Minibinder design against an ABM domain-containing protein from Actinomycetes

Target sequence: MIARIWSAIATEKGAEAYRSHFEGSVVPSLRSVPGHRGAYLMERDSEGSVEIEVVTLWESMAAIRAFAGSDVDTAVVEPAARAALTGFDDTVTHFTVAVDTVQ

Starting binder, 85 residues: QEVVDEIEFEGFTIPIFLEVDENKIEFTLEVRDPNGNVLGKVTYQEKVKSVSRRTIRRVFRRALRFLRRRVRRNRRRLRRLLRRR

Predicted complex (target, then binder):
């Protein structure tokens, strides 16, 4: 299992807009992607801003390449996400999930 | 798109580019190889009612704080990218 991790920052209103976009568009789209296993949208208030971390879980790097294209480290940032966010990484990181205790 | 500043990291300089539209100010930190290929990129942007020198300076201060924080949090990855053979 691979964790694909992406970081961003938004205003409070931007984070609300991003959450709506994530729930309404990103989640349904990912459910139909072969090898996608789940996701977490995590938020933390920080000095009047909202820090955002998105973790998507995948069977393999091959599944990620099929989803994200040959530039696997490039973030997939849709226009609605760009419109909602103040700052974001245009690249992601990938980790092998060495231990998984989540049911 | 124009280089408007840079961040120094362990002997390397990482350029910051500015792009403006009617209602948006965007700063991008770009890690590049010697051939100019982008190896990594971080974006900071704000919607504004109008673009002015004063507004750009204000947004830049916030952008720089964010971009420097991303550099610090990604030291290991940046070292790997910039010192690649």
């Amino acid at each position: 299992m691979i964790a694909r991790i992406w970081s961003a920052i938004a205003t409070e209103k931007g984070a609300e807009a991003y959450r709506s976009h994530f729930e309404g568009s990103v989640v349904p789209s990912l459910r139909s992607v072969p090898g996608h296993r789940g996701a977490y949208l995590m938020e933390r208030d920080s000095e009047g801003s909202v820090e955002i971390e998105v973790v998507t879980l995948w069977e393999s790097m091959a599944a990620i390449r099929a989803f994200a294209g040959s530039d696997v480290d490039t973030a997939v940032v849709e226009p609605a996400a760009r419109a909602a966010l103040t700052g974001f990484d245009d690249t992601v990181t990938h980790f092998t999930v060495a231990v998984d205790t989540v049911q | 798109q124009e280089v408007v500043d840079e961040i120094e990291f362990e002997g390397f300089t990482i350029p910051i580019f500015l792009e403006v539209d009617e209602n948006k100010i965007e700063f991008t930190l770009e890690v590049r190889d010697p051939n100019g290929n982008v190896l990594g990129k971080v974006t900071y942007q704000e919607k504004v009612k109008s673009v002015s020198r004063r507004t750009i300076r204000r947004v830049f201060r916030r952008a720089l704080r964010f971009l420097r924080r991303r550099v610090r949090r990604n030291r290991r990855r940046l070292r790997r990218l910039l010192r690649r053979r």

The site on this ABM domain-containing protein centres on the target's stretch from Arg82 to Thr93, which runs from a helix through a short strand and a loop, with the target's Ile9 nearby. In the starting design, the binder's fourth strand lies along this stretch, and its Lys41, Thr43 and Gln45 form backbone hydrogen bonds with the target's Asp90, Phe88 and Thr86, respectively. The binder's helix presents Phe66 and several arginines to the adjoining surface. All structures and binding outcomes here are computed predictions, and none comes from an experiment. Swaps always refer to binder residues, and each round is built on and compared with the best design so far.

1. The first round combines Asp5Ala, Ile16Val, Glu19Arg and Val42Leu. Of the old residues, only Val42 reaches the target, grazing its Phe88, Asp89 and Asp90. The set is expected to hurt binding badly and is dropped. The variant has no reliable position on the target, so there are no new contacts to read. Leucine may crowd the paired strands, or the other swaps may unsettle the binder's own sheet.

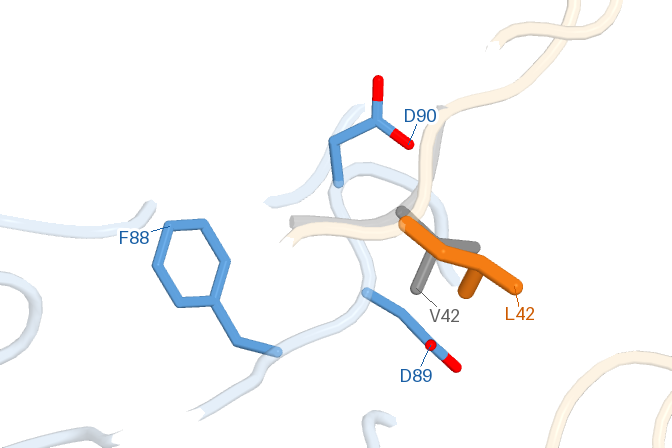
Val42Leu beside the target's Phe88, Asp89 and Asp90, with the old side chain in gray, the new one in orange and target residues in blue. In every panel, a dashed line is a polar contact in that particular model; some don't hold up in repeat predictions, and the text doesn't count them.

2. Glu19Lys and Arg32Gln change residues with no lasting target contact, Val42Phe changes the lightly touching valine, and Arg70Thr replaces an arginine that forms a salt bridge with the target's Asp89. Together they are expected to hurt a great deal. Phe42 rests against the target's Asp89, Thr70 finds no partner, and the binder's Lys47 loses its hydrogen bond to the backbone of target Ala83. The binder's Arg77 takes up a bridge to target Asp89, and its Arg69 bonds to target Ser46. These apparently cannot make up for losing Arg70 or placing a nonpolar ring against a carboxylate.

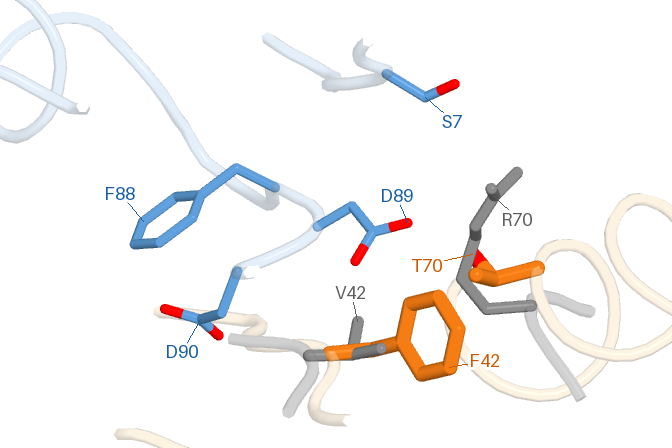
Val42Phe and Arg70Thr with the target's Ser7, Phe88, Asp89 and Asp90.

3. Lys41Pro is tried alone, at a fourth-strand residue that lies against the target's Asp90 and pairs with its backbone. The swap is expected to hurt severely, and the binder can no longer be placed with confidence. Proline has no amide hydrogen to donate and fits poorly in a regular strand, so it probably breaks the pairing.

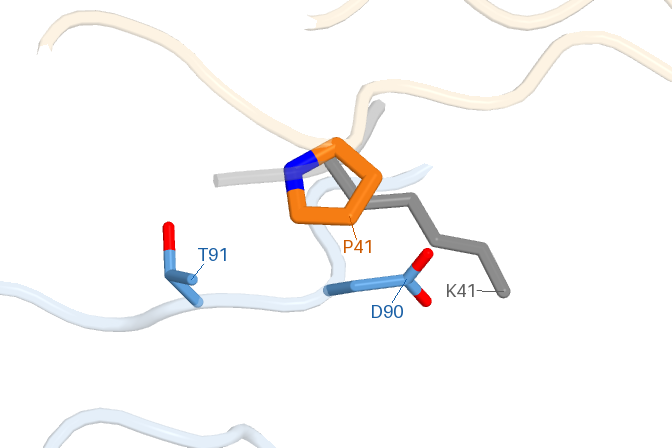
Lys41Pro next to the target's Asp90 and Thr91.

4. Lys41Tyr, Val42His and Gln45Ile all fall on the fourth strand. Lys41 pairs with target Asp90, and Val42 brushes the same stretch. Gln45 pairs with target Thr86 and also hydrogen bonds to the backbone of target Arg82 and Leu85. This round is expected to hurt heavily. No dependable complex emerges. Isoleucine cannot make glutamine's side-chain hydrogen bonds, which is one plausible cost, though the two new rings could also be responsible.

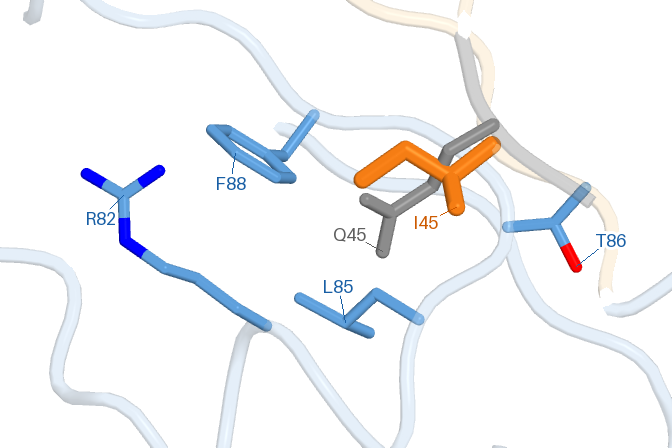
Gln45Ile among the target's Arg82, Leu85, Thr86 and Phe88.

5. Thr43Asn, Tyr44Phe, Phe66Arg and Arg69Lys alter both strand and helix. Thr43 pairs with target Phe88 and bonds to target Asp90, while Tyr44 leans on target Thr86. Phe66 covers the target's Ile9 and Gly87, and Arg69 forms a salt bridge with target Glu51. The combination is expected to hurt greatly, leaving the binding arrangement uncertain. A charge on the nonpolar patch under position 66 is a likely problem, as is exchanging the strand-favoring threonine for asparagine.

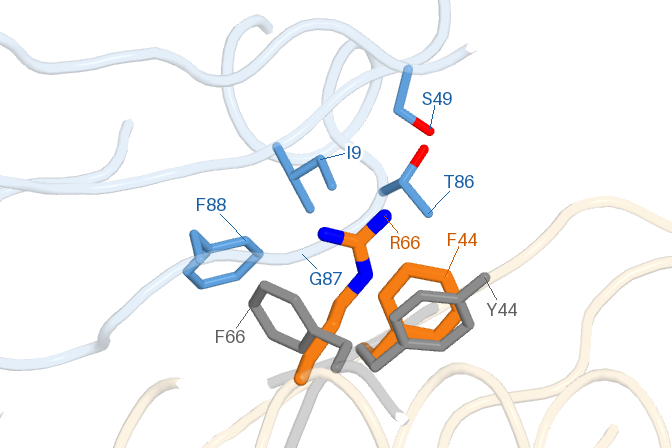
Phe66Arg and Tyr44Phe, overlaid on the earlier design's pose, with the target's Ile9, Thr86, Gly87 and Phe88.

6. Next come Lys41Tyr, Val42Gly, Thr43Phe and Arg69Gln. The first three old residues run along the target's Phe88 to Asp90, and Arg69 bridges to target Glu51. These swaps are expected to hurt sharply, so the starting design remains the best so far. The variant has no trustworthy placement. Glycine may loosen the strand, and phenylalanine lacks the hydroxyl that Thr43 offers to target Asp90.

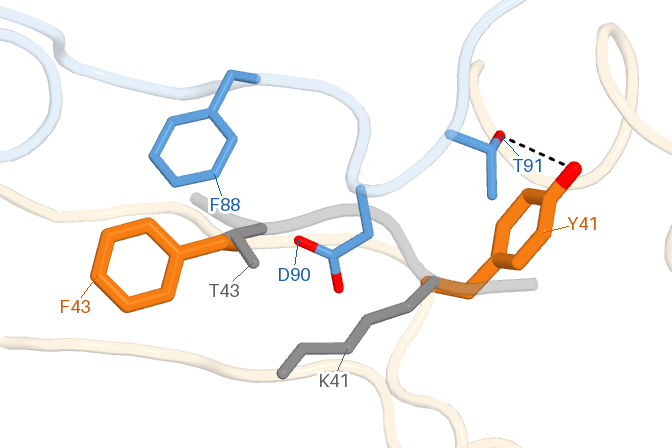
Thr43Phe and Lys41Tyr facing the target's Phe88, Asp90 and Thr91.

7. Phe66Tyr adds a hydroxyl to the ring that sits on the target's Ile9 and Gly87. This single swap is expected to help, and it is carried forward. Tyr66 keeps both packing contacts and gains a hydrogen bond to the backbone of target Phe88. The likely benefit is that the helix now holds the same target residue that the fourth strand pairs with, while still covering the nonpolar patch.

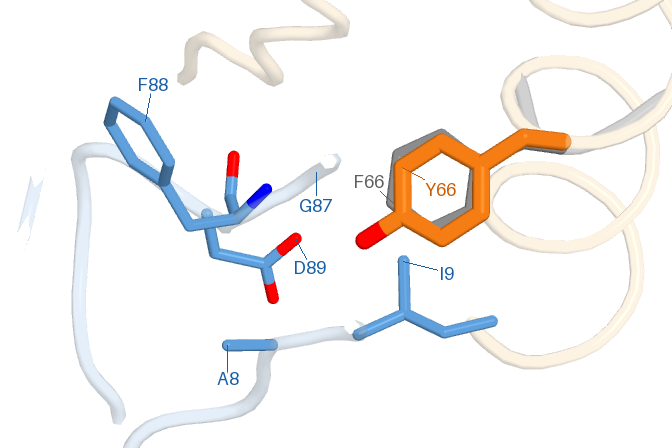
Phe66Tyr with the target's Ile9, Gly87 and Phe88.

8. Asp5Ala and Glu19Ser, both away from the interface, accompany Tyr66Phe, at the ring that covers target Ile9 and Gly87 and bonds to target Phe88. The trio is expected to hurt considerably, and Tyr66 stays. Phe66 packs as before but lacks the hydrogen bond, and the binder's Arg77 comes off target Thr93. This agrees with round 7 on the value of the hydroxyl, although the size of the drop suggests that the other swaps may contribute.

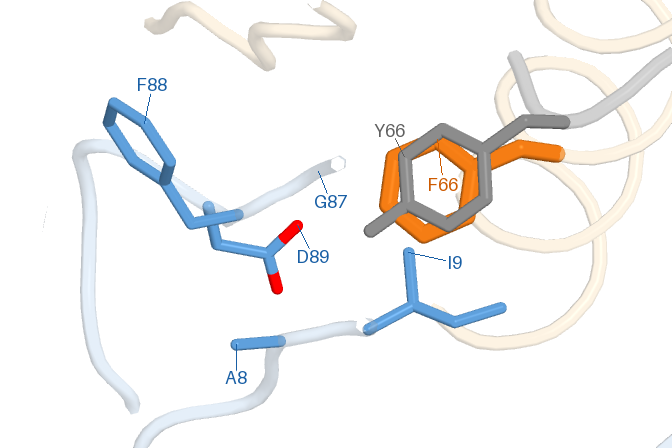
Tyr66Phe with the target's Ile9, Gly87 and Phe88.

9. This round makes Ile16Val, Gly40Lys, Val42Ala and Arg85Gln. Gly40 only just reaches target Thr91, Val42 skims target Phe88 to Asp90, and the other two have no stable contact. The four are expected to help, and all join the best design so far. Lys40 forms a salt bridge with target Asp89, Ala42 keeps a light touch, and the binder's Lys41 gains backbone hydrogen bonding with target Thr91. The added charge pair and longer strand pairing probably explain the gain, but no swap is tested alone.

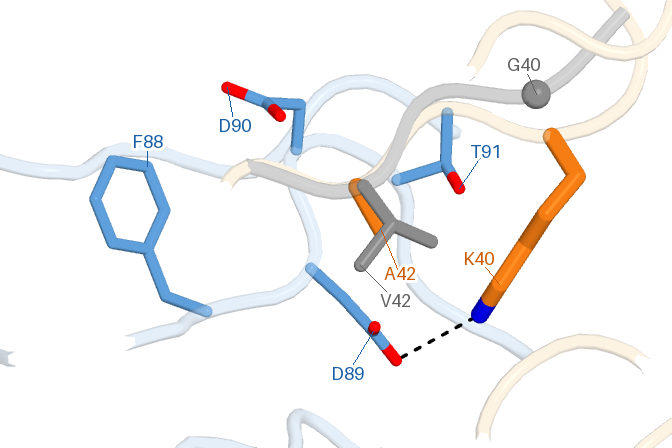
Val42Ala and Gly40Lys along the target's Phe88, Asp89, Asp90 and Thr91.

10. Asp21Thr, Thr55Ala and Arg68Ile replace residues that make no sustained contact with the target. They are expected to hurt. The new side chains also stay clear of it, while the binder's Tyr66 gains packing on target Phe88 and its Arg73 gains a salt bridge with target Glu53. The contacts do not explain the decline.

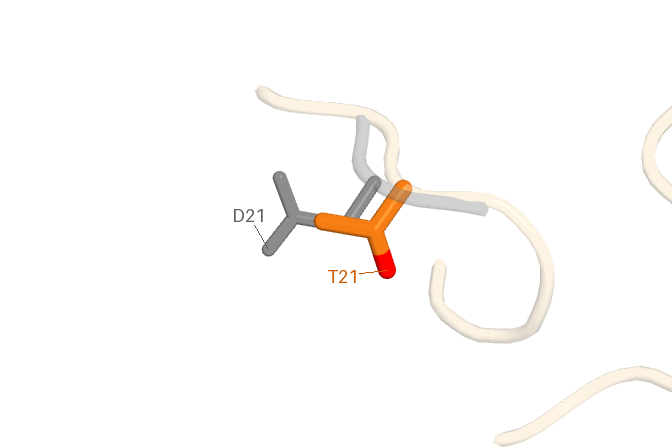
Asp21Thr, with no target residue near enough to draw.

11. Lys41Asn, Gln45Glu, Tyr66Thr and Arg69Phe are made together. Lys41 now pairs with target Asp90 and Thr91, and Gln45 bonds to target Arg82, Leu85 and Thr86. Tyr66 holds target Ile9, Gly87 and Phe88, whereas Arg69 by now only grazes target Ile9. The changes are expected to hurt substantially, and no convincing bound arrangement is found. Threonine is probably too short to stand in for tyrosine, and glutamate cannot donate hydrogen bonds to backbone carbonyls as glutamine can.

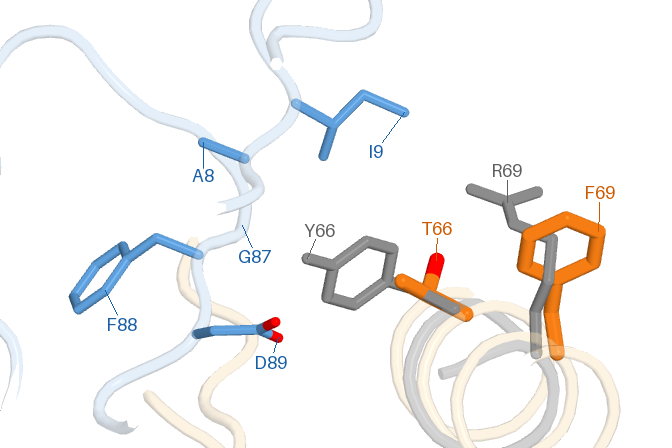
Tyr66Thr and Arg69Phe, overlaid on the earlier design's pose, with the target's Ile9, Gly87 and Phe88.

12. The swaps here are Ala42Leu, Thr43Ser, Arg70Lys and Arg77His. Ala42 lightly meets the target's strand, Thr43 bonds to target Phe88 and Asp90, Arg70 bridges to target Asp89, and Arg77 rests on target Thr93. The round is expected to hurt by a wide margin. Ser43 and Lys70 keep the main contacts of their predecessors, Leu42 presses on target Asp89, and His77 loses touch. The binder also loses the bonds from Lys41 to target Thr91 and from Tyr66 to target Phe88. Bulk at position 42 may push the chains apart, which would fit rounds 1, 2 and 4.

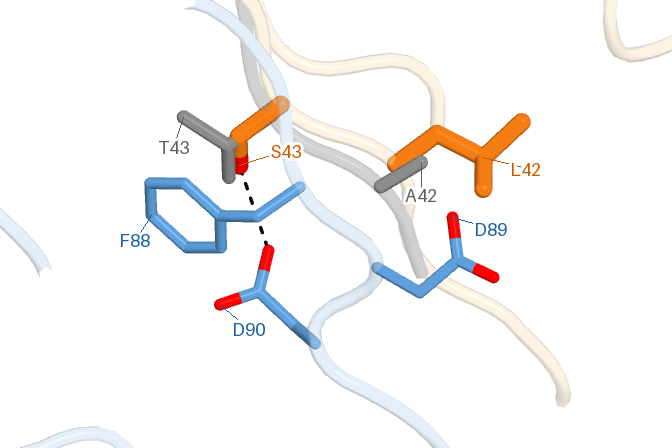
Thr43Ser and Ala42Leu beside the target's Phe88, Asp89 and Asp90.

13. Val3Leu in the first strand comes with Ile56Thr and Leu82Ala in the helix, and none of the old residues holds a contact with the target. These swaps are expected to help, and all three are kept. The new residues make no steady contacts either, so the interface offers no explanation. An effect on the binder's own fold is possible.

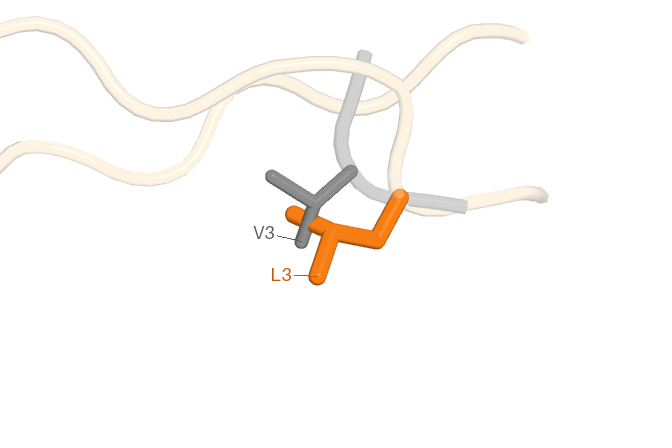
Val3Leu, with no target residue within drawing range.

14. Val31Ala and Lys49Gly change residues off the interface, and Asn74Phe changes a helix residue that brushes target Thr93. Taken together, they are expected to hurt. None of the new residues engages the target. The binder's Glu26 loses a salt bridge with target Arg82, and its Arg77 leaves target Thr93. A smaller strand residue or a more flexible loop might shift these outer contacts, as might the new ring near Arg77.

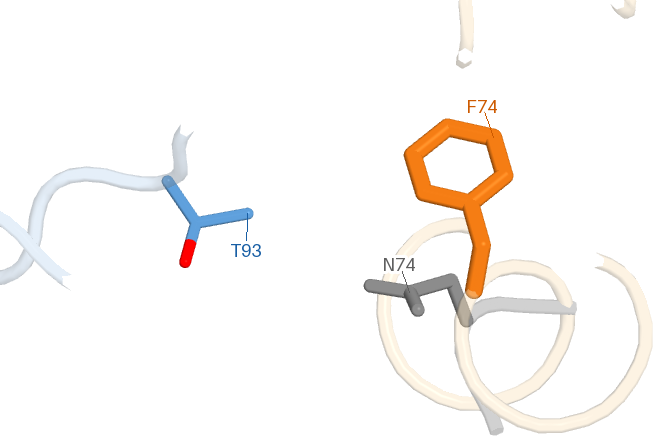
Asn74Phe near the target's Thr93.

15. Arg70Val, on its own, replaces the arginine that forms a salt bridge with target Asp89 and a hydrogen bond with target Ser7. The swap is expected to hurt. Val70 scarcely reaches target Asp89, and the binder's Arg77 slips off target Thr93. Elsewhere on the binder, Arg69 bridges to target Glu51, and Arg73 moves away from target Arg44 and bonds to target Ser7. These gains seem not to replace a long, positive side chain at position 70.

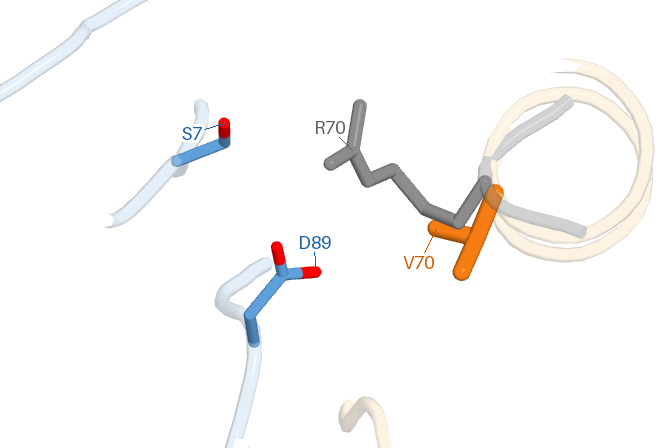
Arg70Val with the target's Ser7 and Asp89.

16. Ala42Asn and Lys47Val change residues in faint contact with the target, at its Phe88 to Asp90 and its Ala83 respectively, while Arg70Tyr replaces the partner of target Ser7 and Asp89. The set is expected to hurt markedly. Asn42 still touches only lightly, Val47 and Tyr70 have no regular partners, and the binder's Arg77 loses target Thr93. New contacts form from Lys40 to target Asp89, Tyr44 to target Ile9 and Arg69 to target Glu51. Losing Arg70 probably accounts for part of the drop, as in round 15.

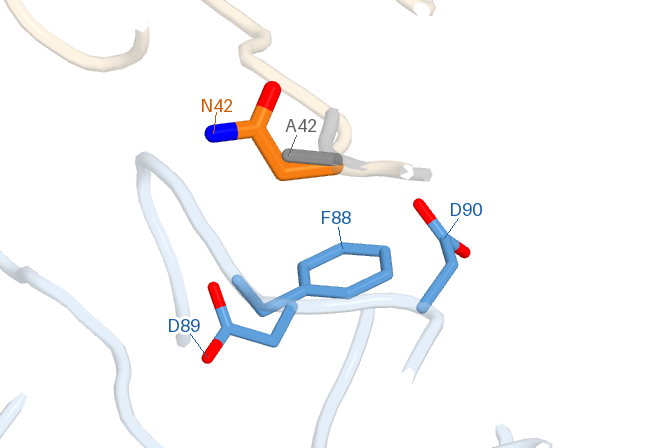
Ala42Asn beside the target's Phe88, Asp89 and Asp90.

The best design overall is the one from round 13, carrying Val3Leu, Ile16Val, Gly40Lys, Val42Ala, Ile56Thr, Phe66Tyr, Leu82Ala and Arg85Gln. It is predicted to bind far better than the starting design, and its interface is modelled with confidence.

Final binder: QELVDEIEFEGFTIPVFLEVDENKIEFTLEVRDPNGNVLKKATYQEKVKSVSRRTTRRVFRRALRYLRRRVRRNRRRLRRLARRQ

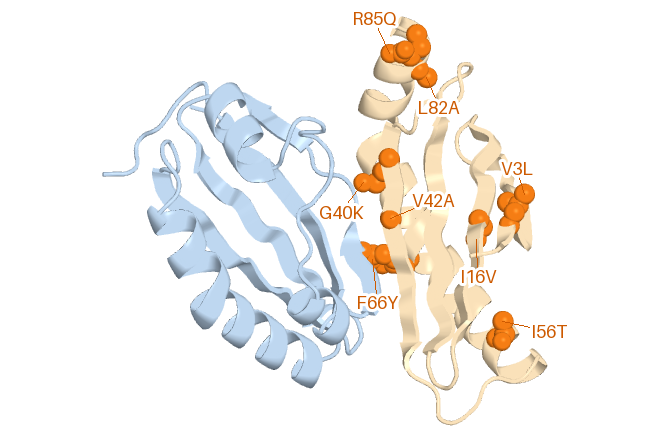
The whole final complex, with the target in pale blue, the binder in pale orange and the side chains that differ from the start as orange spheres.

Against this target, the predictions favor a binder strand that pairs with the target's backbone from Thr86 to Thr91. Binder positions 41, 43 and 45 carry that pairing. The favored strand has an intact backbone amide at 41, threonine at 43 to bond with target Asp90, and glutamine at 45 to reach the backbone of target Arg82 and Leu85, with Tyr44 lying on target Thr86. Lysine at 40, facing target Asp89, and alanine at 42 also look favorable. Apart from proline at 41, all the strand swaps come in combinations, so these side-chain preferences are tentative.

On the binder's helix, single swaps give firmer support for tyrosine at 66, which covers target Ile9 and Gly87 while bonding to target Phe88, and for arginine at 70, which meets target Asp89 and Ser7. At the edges, the binder's Glu26 pairs with target Arg82 and its Arg77 rests on target Thr93. The predictions disfavor proline at 41 and an uncharged residue at 70 and, less certainly, large side chains at 42, a nonaromatic residue at 66 and loss of the side-chain amide at 45.